A binder for this site has to cover exposed aliphatic and aromatic side chains, spread over loops and a helical face, while accommodating the charged and polar groups between them. The target is a peptide chain release factor 3 C-terminal domain-containing protein from Pseudomonadota, and the binder is a 65-residue minibinder that meets it with two helices.

Target sequence: MFFEGIPNFAPELFRRVRARDPLKSKQLEKGIRELSEEGATQAFMPLSGNGTVVGAVGALQFDLVAYRLQEEYRADCLYDQSSVHTARWVICDDETKLAEFRAKNLDQLALDAGGFLTFLATSRANLELTQERWPEVQFSSTREHGAKA

Starting binder: QRAAREAAIAAVRAWFRRQNRRFRREFRRYRRQSRENGPAGIREAIRRYRRFLRRYYRLLRRLLR

Here is the predicted structure of the unmutated complex.
Amino acid sequence: MFFEGIPNFAPELFRRVRARDPLKSKQLEKGIRELSEEGATQAFMPLSGNGTVVGAVGALQFDLVAYRLQEEYRADCLYDQSSVHTARWVICDDETKLAEFRAKNLDQLALDAGGFLTFLATSRANLELTQERWPEVQFSSTREHGAKA
Amino acid sequence: QRAAREAAIAAVRAWFRRQNRRFRREFRRYRRQSRENGPAGIREAIRRYRRFLRRYYRLLRRLLR
Repeated sequence: MFFEGIPNFAPELFRRVRARDPLKSKQLEKGIRELSEEGATQAFMPLSGNGTVVGAVGALQFDLVAYRLQEEYRADCLYDQSSVHTARWVICDDETKLAEFRAKNLDQLALDAGGFLTFLATSRANLELTQERWPEVQFSSTREHGAKA
Repeated sequence: QRAAREAAIAAVRAWFRRQNRRFRREFRRYRRQSRENGPAGIREAIRRYRRFLRRYYRLLRRLLR
């Protein structure tokens, strides 16, 4: 069920999401996790801990997620602009290089809802430059090739 | 063959965006109507969109393979 109902490729639209009422943050996090498990949205949890990023292939998904969070989880959400342009799953067989990569790029790394490591690029140029700097690291457009953190 | 695949992906994404705008207008209409008619319309709109989204994911997954 997870595998069939969940996209294994990067979303095209990104938003930051937070609870309107900070006391509802756990309910929001539960809602985002459960909605992502059914494929209603894609969730990315930055390693820096600076709040959840949600992804979509169309703007309506954000409207529906917000509606369902309120109606099903009683957790009204707010969307903020995100600098994320695209996402790539990180694959690296060299554990030393992977550790270096994680340390140097912490601000752009996140786990997807399945716990797979992703790089959240701010532009095509940012992605290409990062790929050039880290030739030992593979940046996959699909999750099937991603590394778990 | 690569160029043909890329064109197909672009066409499917453009078609999806057009359909997504249509679904969004429908959702807003049902949301306005829900005060008088209850939530059945919204729930059905959500179910239709989920089915549409899953179809899109399957199509795109095949093209990206």

All structures and effects on binding described here are computed, so they are presumably reasonable estimates but are not measurements.

Trial 1 puts asparagine in place of binder Arg13, which lies against target Glu12 and forms a salt bridge with it. Versus the starting design, the variant is predicted to bind far worse. It has no reliable pose, and the edit is dropped. Asparagine may be too short to reach the target from this part of the first helix.

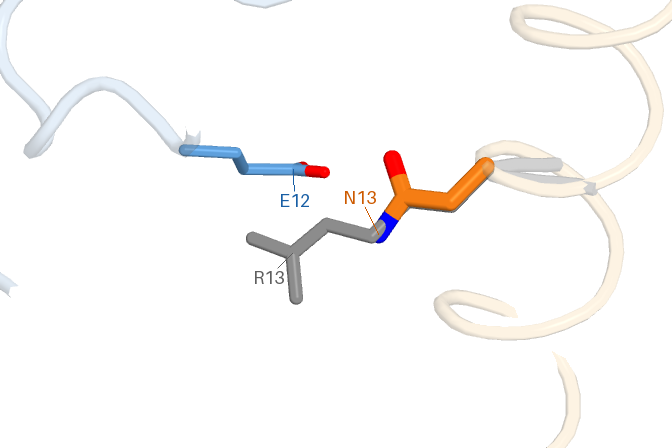
Asparagine in place of binder Arg13, overlaid on the earlier pose near target Glu12, with the old side chain gray, the new one orange and the target blue. Here and below, any dashes link polar atoms that lie close in one sampled model; the text counts only contacts that most of the models share.

Trial 2 puts tyrosine in place of binder Arg50, which pairs with target Glu38 but sits near the like charge of Arg68, and serine in place of binder Tyr57, which covers target Phe9 and Val57. With both edits, the modelled target is engaged about as well as by the starting design, which is retained. Tyr50 contacts target Ala40 and Leu64 and hydrogen-bonds to Arg68. Ser57 keeps only target Phe9, and binder Asn20 leaves target Gly58. A gain at one position may offset a loss at the other.

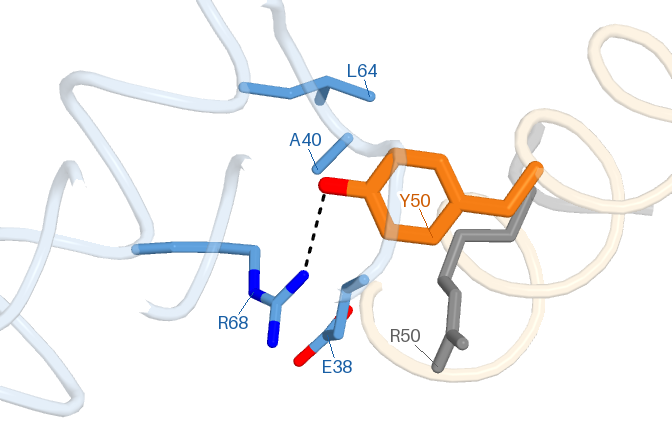
Tyrosine in place of binder Arg50, with target Glu38, Ala40, Leu64 and Arg68.

Trial 3 puts tryptophan in place of binder Tyr57 and isoleucine in place of binder Leu60, both of which rest on target Phe9. The pair is expected to lower affinity sharply and is discarded. No dependable pose emerges. The larger ring or the β-branched isoleucine may fit poorly, but their effects cannot be separated.

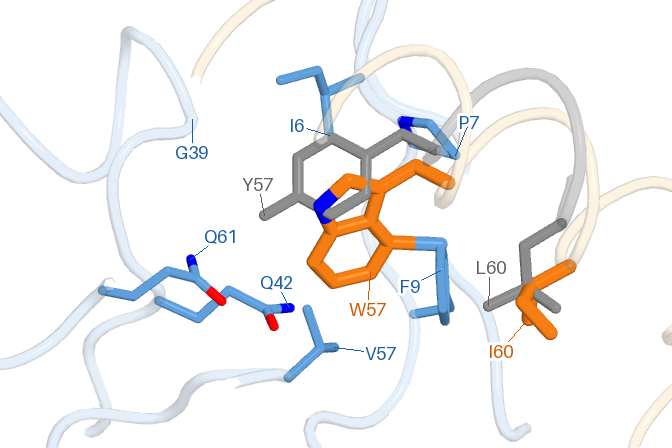
Tryptophan in place of binder Tyr57 and isoleucine in place of binder Leu60, with target residues including Ile6, Phe9 and Val57.

Trial 4 evaluates leucine in place of binder Phe23, which grazes target Leu60, and isoleucine in place of binder Phe27, which sits against target Leu60, Asp63, Leu64 and Tyr67. This binder is predicted to bind far more weakly than the starting design. Its placement is uncertain, but losing the broad contact of the Phe27 ring is the more plausible cause.

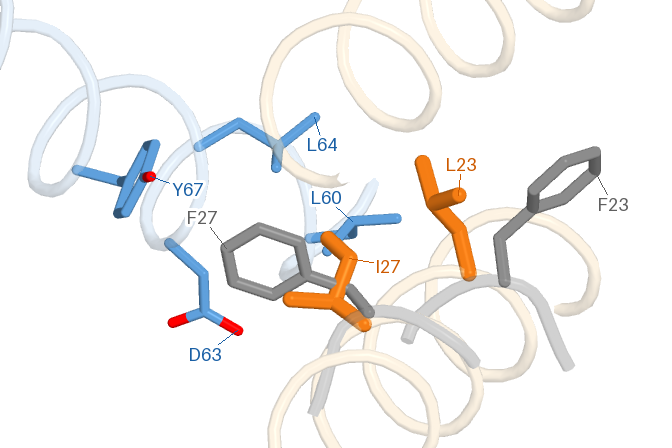
Isoleucine in place of binder Phe27 and leucine in place of Phe23, overlaid on the earlier pose beside target Leu60, Asp63, Leu64 and Tyr67.

Trial 5 puts phenylalanine in place of binder Leu60, a neighbor of target Phe9. Versus the starting design, still the best so far, predicted binding is worse. The new ring also touches target Phe9, so the contacts do not explain the loss.

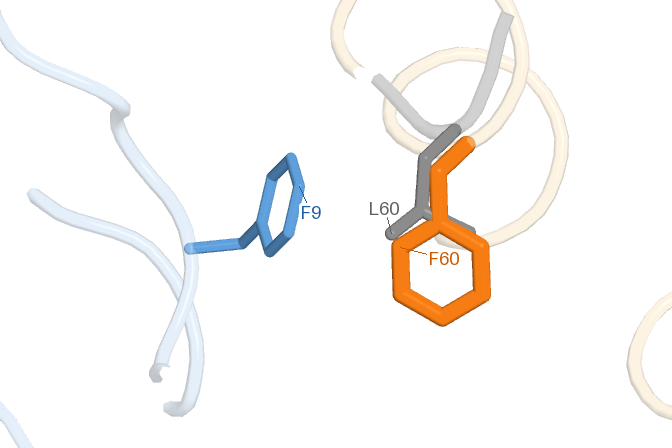
Phenylalanine in place of binder Leu60, beside target Phe9.

Trial 6 puts tyrosine in place of binder Phe27 and valine in place of binder Ile46, which share target Leu64 and Tyr67 as partners. With these edits, the target is predicted to be engaged far worse than by the starting design. The variant cannot be placed with confidence. Burying a hydroxyl, shortening an aliphatic side chain, or both could spoil this nonpolar patch.

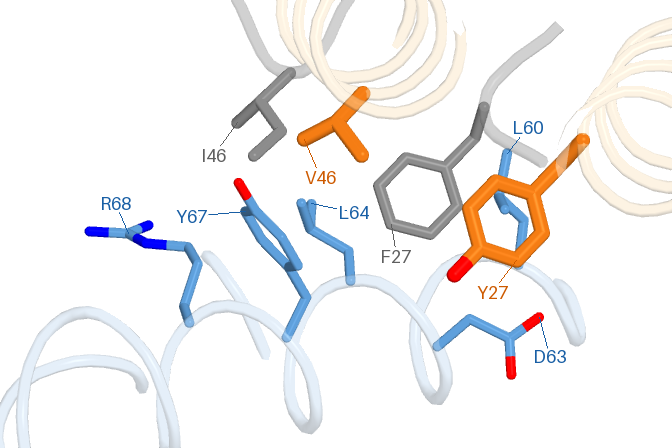
Tyrosine in place of binder Phe27 and valine in place of Ile46, with target Leu60, Asp63, Leu64, Tyr67 and Arg68.

Trial 7 puts tyrosine in place of both binder Asn20, which touches target Gly58, and binder Leu53, which touches target Gln61. The edits are expected to lower affinity greatly, so the starting design stands. No trustworthy pose results, perhaps because one or both positions lack room for a ring.

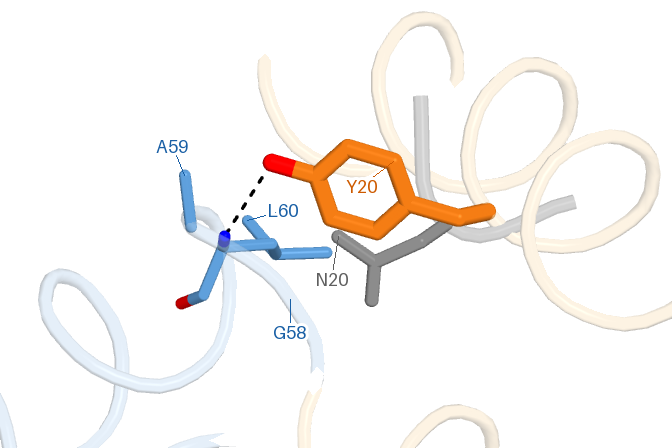
Tyrosine in place of binder Asn20, with target Gly58, Ala59 and Leu60.

Trial 8 evaluates glutamine in place of binder Arg54, which has no steady partner on the target, and tryptophan in place of binder Arg61, which skims target Ile6, Pro7 and Phe9. This binder is computed to bind more strongly and becomes the best design so far. Gln54 meets target Phe3 and Trp61 lies on target Pro7 and Phe9, although binder Asn20 loses target Gly58. The target's nonpolar N-terminal loop probably suits these side chains better than arginines, but neither edit can be credited alone.

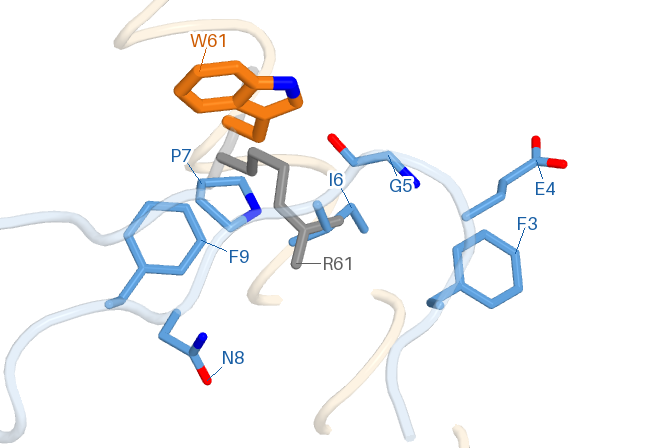
Tryptophan in place of binder Arg61, beside the target segment from Phe3 to Phe9.

Trial 9 puts proline in place of binder Arg24, which contacts target Leu60 and forms a salt bridge with Asp63, and tryptophan in place of binder Tyr56, which contacts target Val57. Versus the best design so far, the variant is predicted to bind far worse and is set aside. Its pose is unreliable. Proline lacks the amide hydrogen that a helix uses and may distort the first helix, while tryptophan's bulk could also contribute.

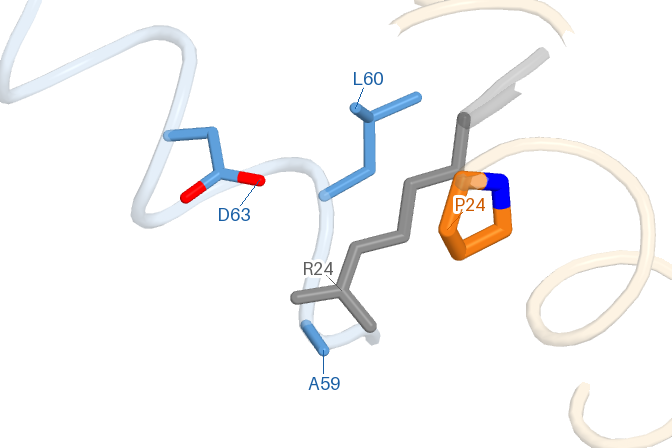
Proline in place of binder Arg24, with target Ala59, Leu60 and Asp63.

Trial 10 puts alanine in place of the same binder Arg24, the partner of target Leu60 and Asp63. With this edit, the modelled target is engaged better than by the best design so far, and alanine is carried forward. Ala24 only brushes target Leu60 and the salt bridge is gone, so the contacts do not account for the gain. A small, helix-favoring residue may simply fit more easily.

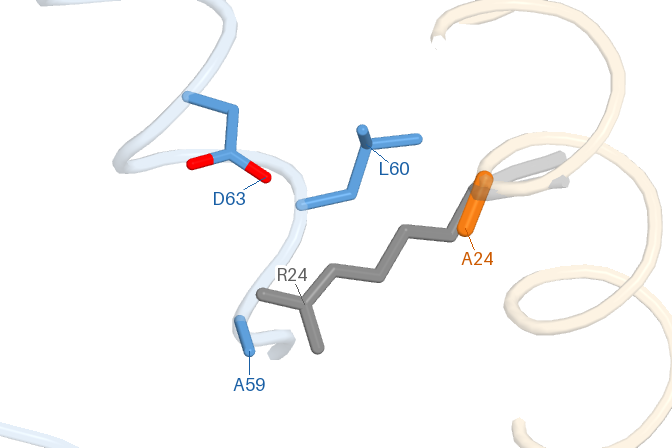
Alanine in place of binder Arg24, with target Ala59, Leu60 and Asp63.

Trial 11 puts aspartate in place of both binder Arg17, which makes no lasting target contact, and binder Asn20, now only grazing target Gly58 and Leu60. The edits are expected to raise affinity, and both are kept. Asp20 sits against target Gly58 and hydrogen-bonds to the backbone of Ala59, while binder Asp17 stays clear of the target. Binder Arg13 trades its salt bridge with target Glu12 for a hydrogen bond to the backbone of target Val57. Target Ala59 begins a helix, where free amide groups generally welcome a carboxylate. This may explain the gain, though reduced positive charge on the binder could also matter.

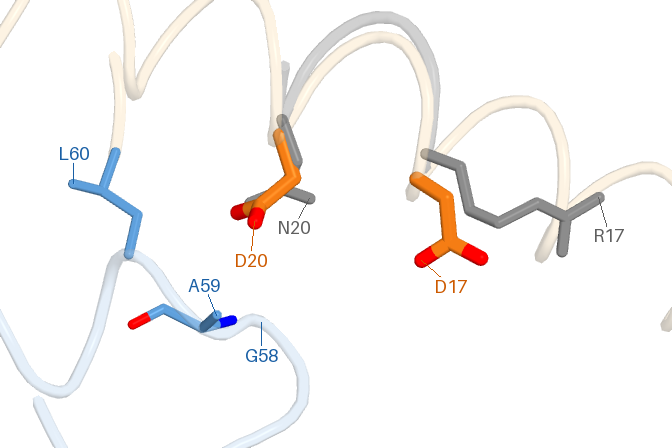
Aspartate in place of binder Asn20 and Arg17, with target Gly58, Ala59 and Leu60.

Trial 12 evaluates methionine in place of binder Phe23, at the edge of target Leu60. This binder is predicted to bind about as strongly as the best design so far and is not adopted. Methionine makes the same marginal contact, suggesting that the ring adds little.

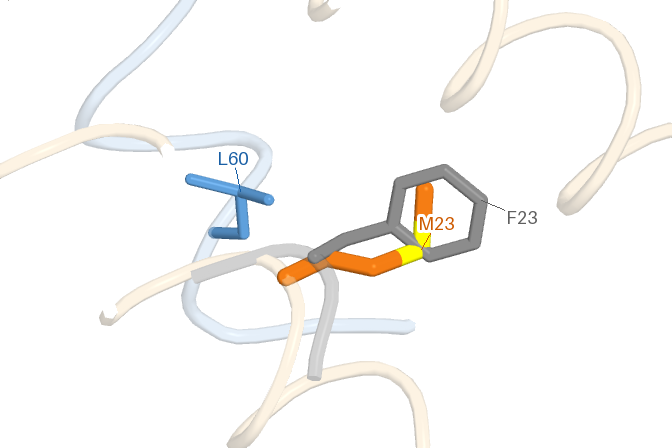
Methionine in place of binder Phe23, near target Leu60.

Trial 13 gives the binder glutamate in place of Asp20, alanine in place of Arg50, proline in place of Tyr57 and isoleucine in place of Leu63. Asp20 engages target Gly58 and Ala59, Arg50 now skims target Phe2, Phe3 and Glu38, Tyr57 covers target Phe3, Ile6, Phe9 and Val57, and Leu63 has no steady target contact. Versus the best design so far, predicted binding is worse, and the set is dropped. Glu20 hydrogen-bonds to the backbone of target Ala59 and Leu60, and binder Arg13, Tyr49 and Tyr56 gain polar contacts. However, Pro57 keeps only target Phe9, binder Gln54 loses target Phe3, and Ala50 and Ile63 have no steady partner. Lost coverage of the loop and a proline within the second helix may outweigh the polar gains.

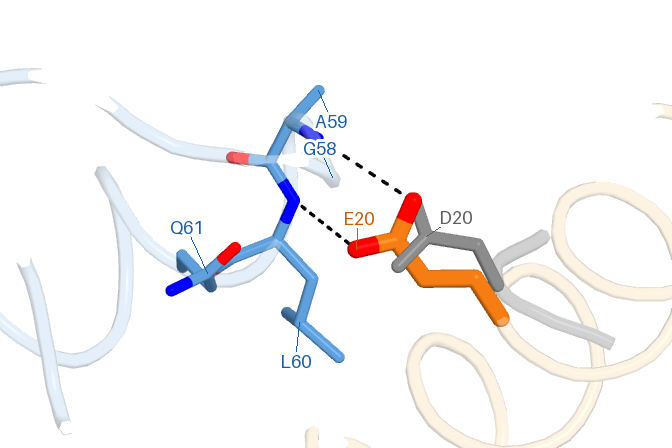
Glutamate in place of binder Asp20, with target Gly58, Ala59, Leu60 and Gln61.

Trial 14 puts glutamate in place of binder Asp20, beside target Gly58 and Ala59, and phenylalanine in place of binder Tyr56, beside target Val57. With this pair, the modelled target is engaged about as well as by the best design so far, which is retained. Glu20 again bonds to the backbone of target Ala59 and Leu60, and Phe56 keeps target Val57. Binder Arg13 regains its salt bridge, and binder Tyr57 reaches target Met1. Glutamate thus seems tolerated, pointing to the other edits as the trouble in trial 13.

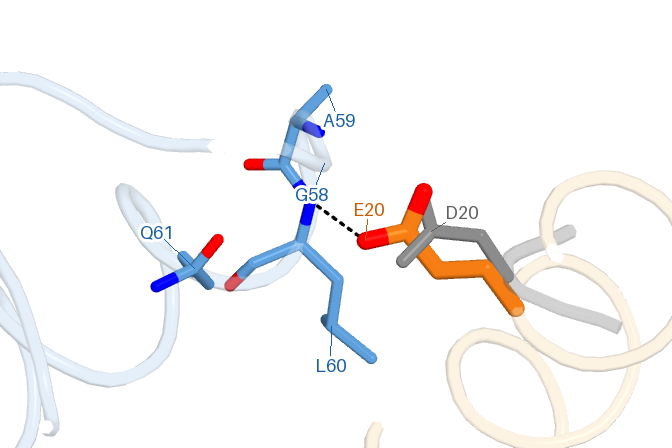
Glutamate in place of binder Asp20, beside the target segment from Gly58 to Gln61.

Trial 15 puts asparagine in place of binder Tyr57, which spans target Phe3, Ile6, Phe9 and Val57. The edit is expected to lower affinity and is not kept. Asn57 retains only target Phe9, although binder Trp61 picks up target Ile6. The tyrosine ring probably helps by bridging these nonpolar groups. Serine may have been tolerated in trial 2 because tyrosine then covered less of the loop, or because the accompanying edit compensated.

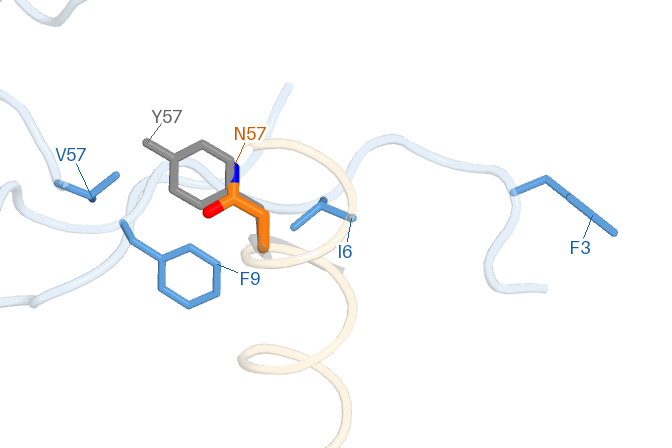
Asparagine in place of binder Tyr57, with target Phe3, Ile6, Phe9 and Val57.

Trial 16 evaluates leucine in place of Val12, methionine in place of Phe23, histidine in place of Arg28 and leucine in place of Tyr30, all in the binder's first helix. Phe23 grazes target Leu60, and the others have no steady target contact. This binder is predicted to bind more strongly than the best design so far, and all four edits are carried forward. His28 hydrogen-bonds to target Asp63 and binder Trp61 gains target Ile6, while Met23 stays marginal and the leucines stay off the target. The histidine bond is a plausible contributor, but indirect effects of the other edits cannot be excluded.

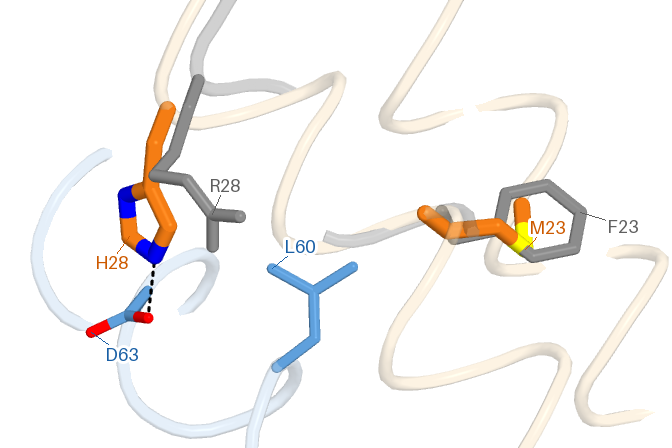
Methionine in place of binder Phe23 and histidine in place of Arg28, with target Leu60 and Asp63.

Trial 17 puts leucine in place of binder Phe52, which makes no persistent target contact. Versus the best design so far, the variant is computed to bind about equally well and is not adopted. Leucine also stays out of the interface, presumably why little changes.

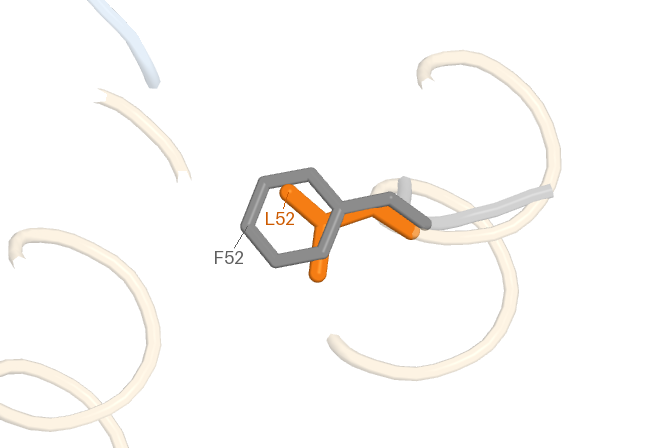
Leucine in place of binder Phe52, with no target residue near enough to be drawn.

Trial 18 gives the binder leucine in place of both Ala24 and Pro39, valine in place of Ile46 and isoleucine in place of Tyr57. Ala24 now rests on target Leu60, Pro39 brushes target Tyr67, Ile46 contacts target Tyr67 and Arg68, and Tyr57 covers target Met1, Phe3, Phe9 and Val57. With these edits, the modelled target is engaged worse than by the best design so far, and none is kept. The leucines preserve the old contacts, but Val46 only grazes target Leu64 and Ile57 keeps only target Phe9. Binder Asp20 and Trp61 lose hydrogen bonds to the backbone of target Leu60 and Gly5, respectively, and binder Arg31 leaves target Tyr67, while binder Tyr49 gains a bond to the backbone of target Gln61. Thinner packing at binder positions 46 and 57 is a likely cause, though it is not isolated.

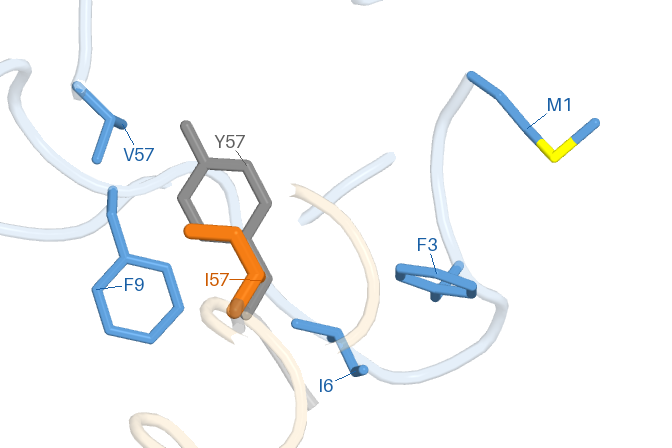
Isoleucine in place of binder Tyr57, with target Met1, Phe3, Ile6, Phe9 and Val57.

The best design overall is that of trial 16, which is predicted to bind far better than the start and has a confidently modelled interface. It carries Leu12, Asp17, Asp20, Met23, Ala24, His28, Leu30, Gln54 and Trp61.

Final binder: QRAAREAAIAALRAWFDRQDRRMAREFHRLRRQSRENGPAGIREAIRRYRRFLQRYYRLLWRLLR

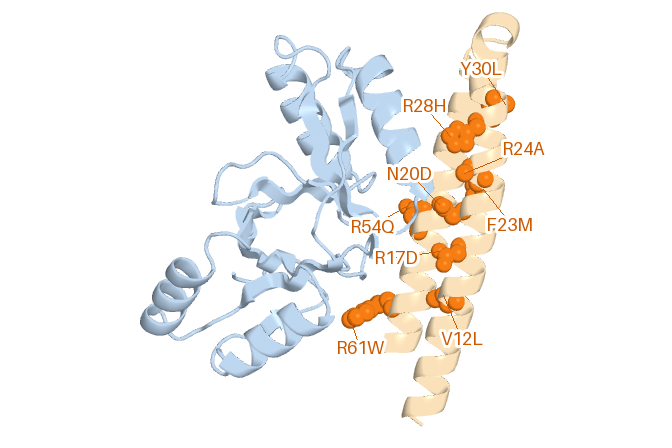
The final complex, with the target pale blue, the binder pale orange and side chains that differ from the start as orange spheres.

The predictions favor a binder that covers two nonpolar regions. On the target helix bearing Leu60, Leu64 and Tyr67, they favor retaining the aromatic Phe27 and Tyr49 and the aliphatic Ile42 and Ile46 of the binder. Over the target's N-terminal loop and Val57, they favor large rings at binder positions 57 and 61, supported by binder Gln54, Leu60 and Leu64, with Phe16 and Tyr56 alongside.

Between and around these regions, the favored binder has a long arginine at position 13, a carboxylate at 20 facing the start of the target helix, a small residue at 24 and histidine at 28 near target Asp63. Several of these preferences rest on combined edits. Binder positions 23 and 52 appear tolerant, and a salt bridge from position 24 appears dispensable. The predictions argue against shortening binder Arg13, enlarging binder Leu60 to phenylalanine or removing the ring of binder Tyr57 once it covers the loop. Less directly, they argue against replacing binder Phe27, trimming Ile46, putting rings at positions 20 and 53 together, or placing proline within the contacting stretch of either helix.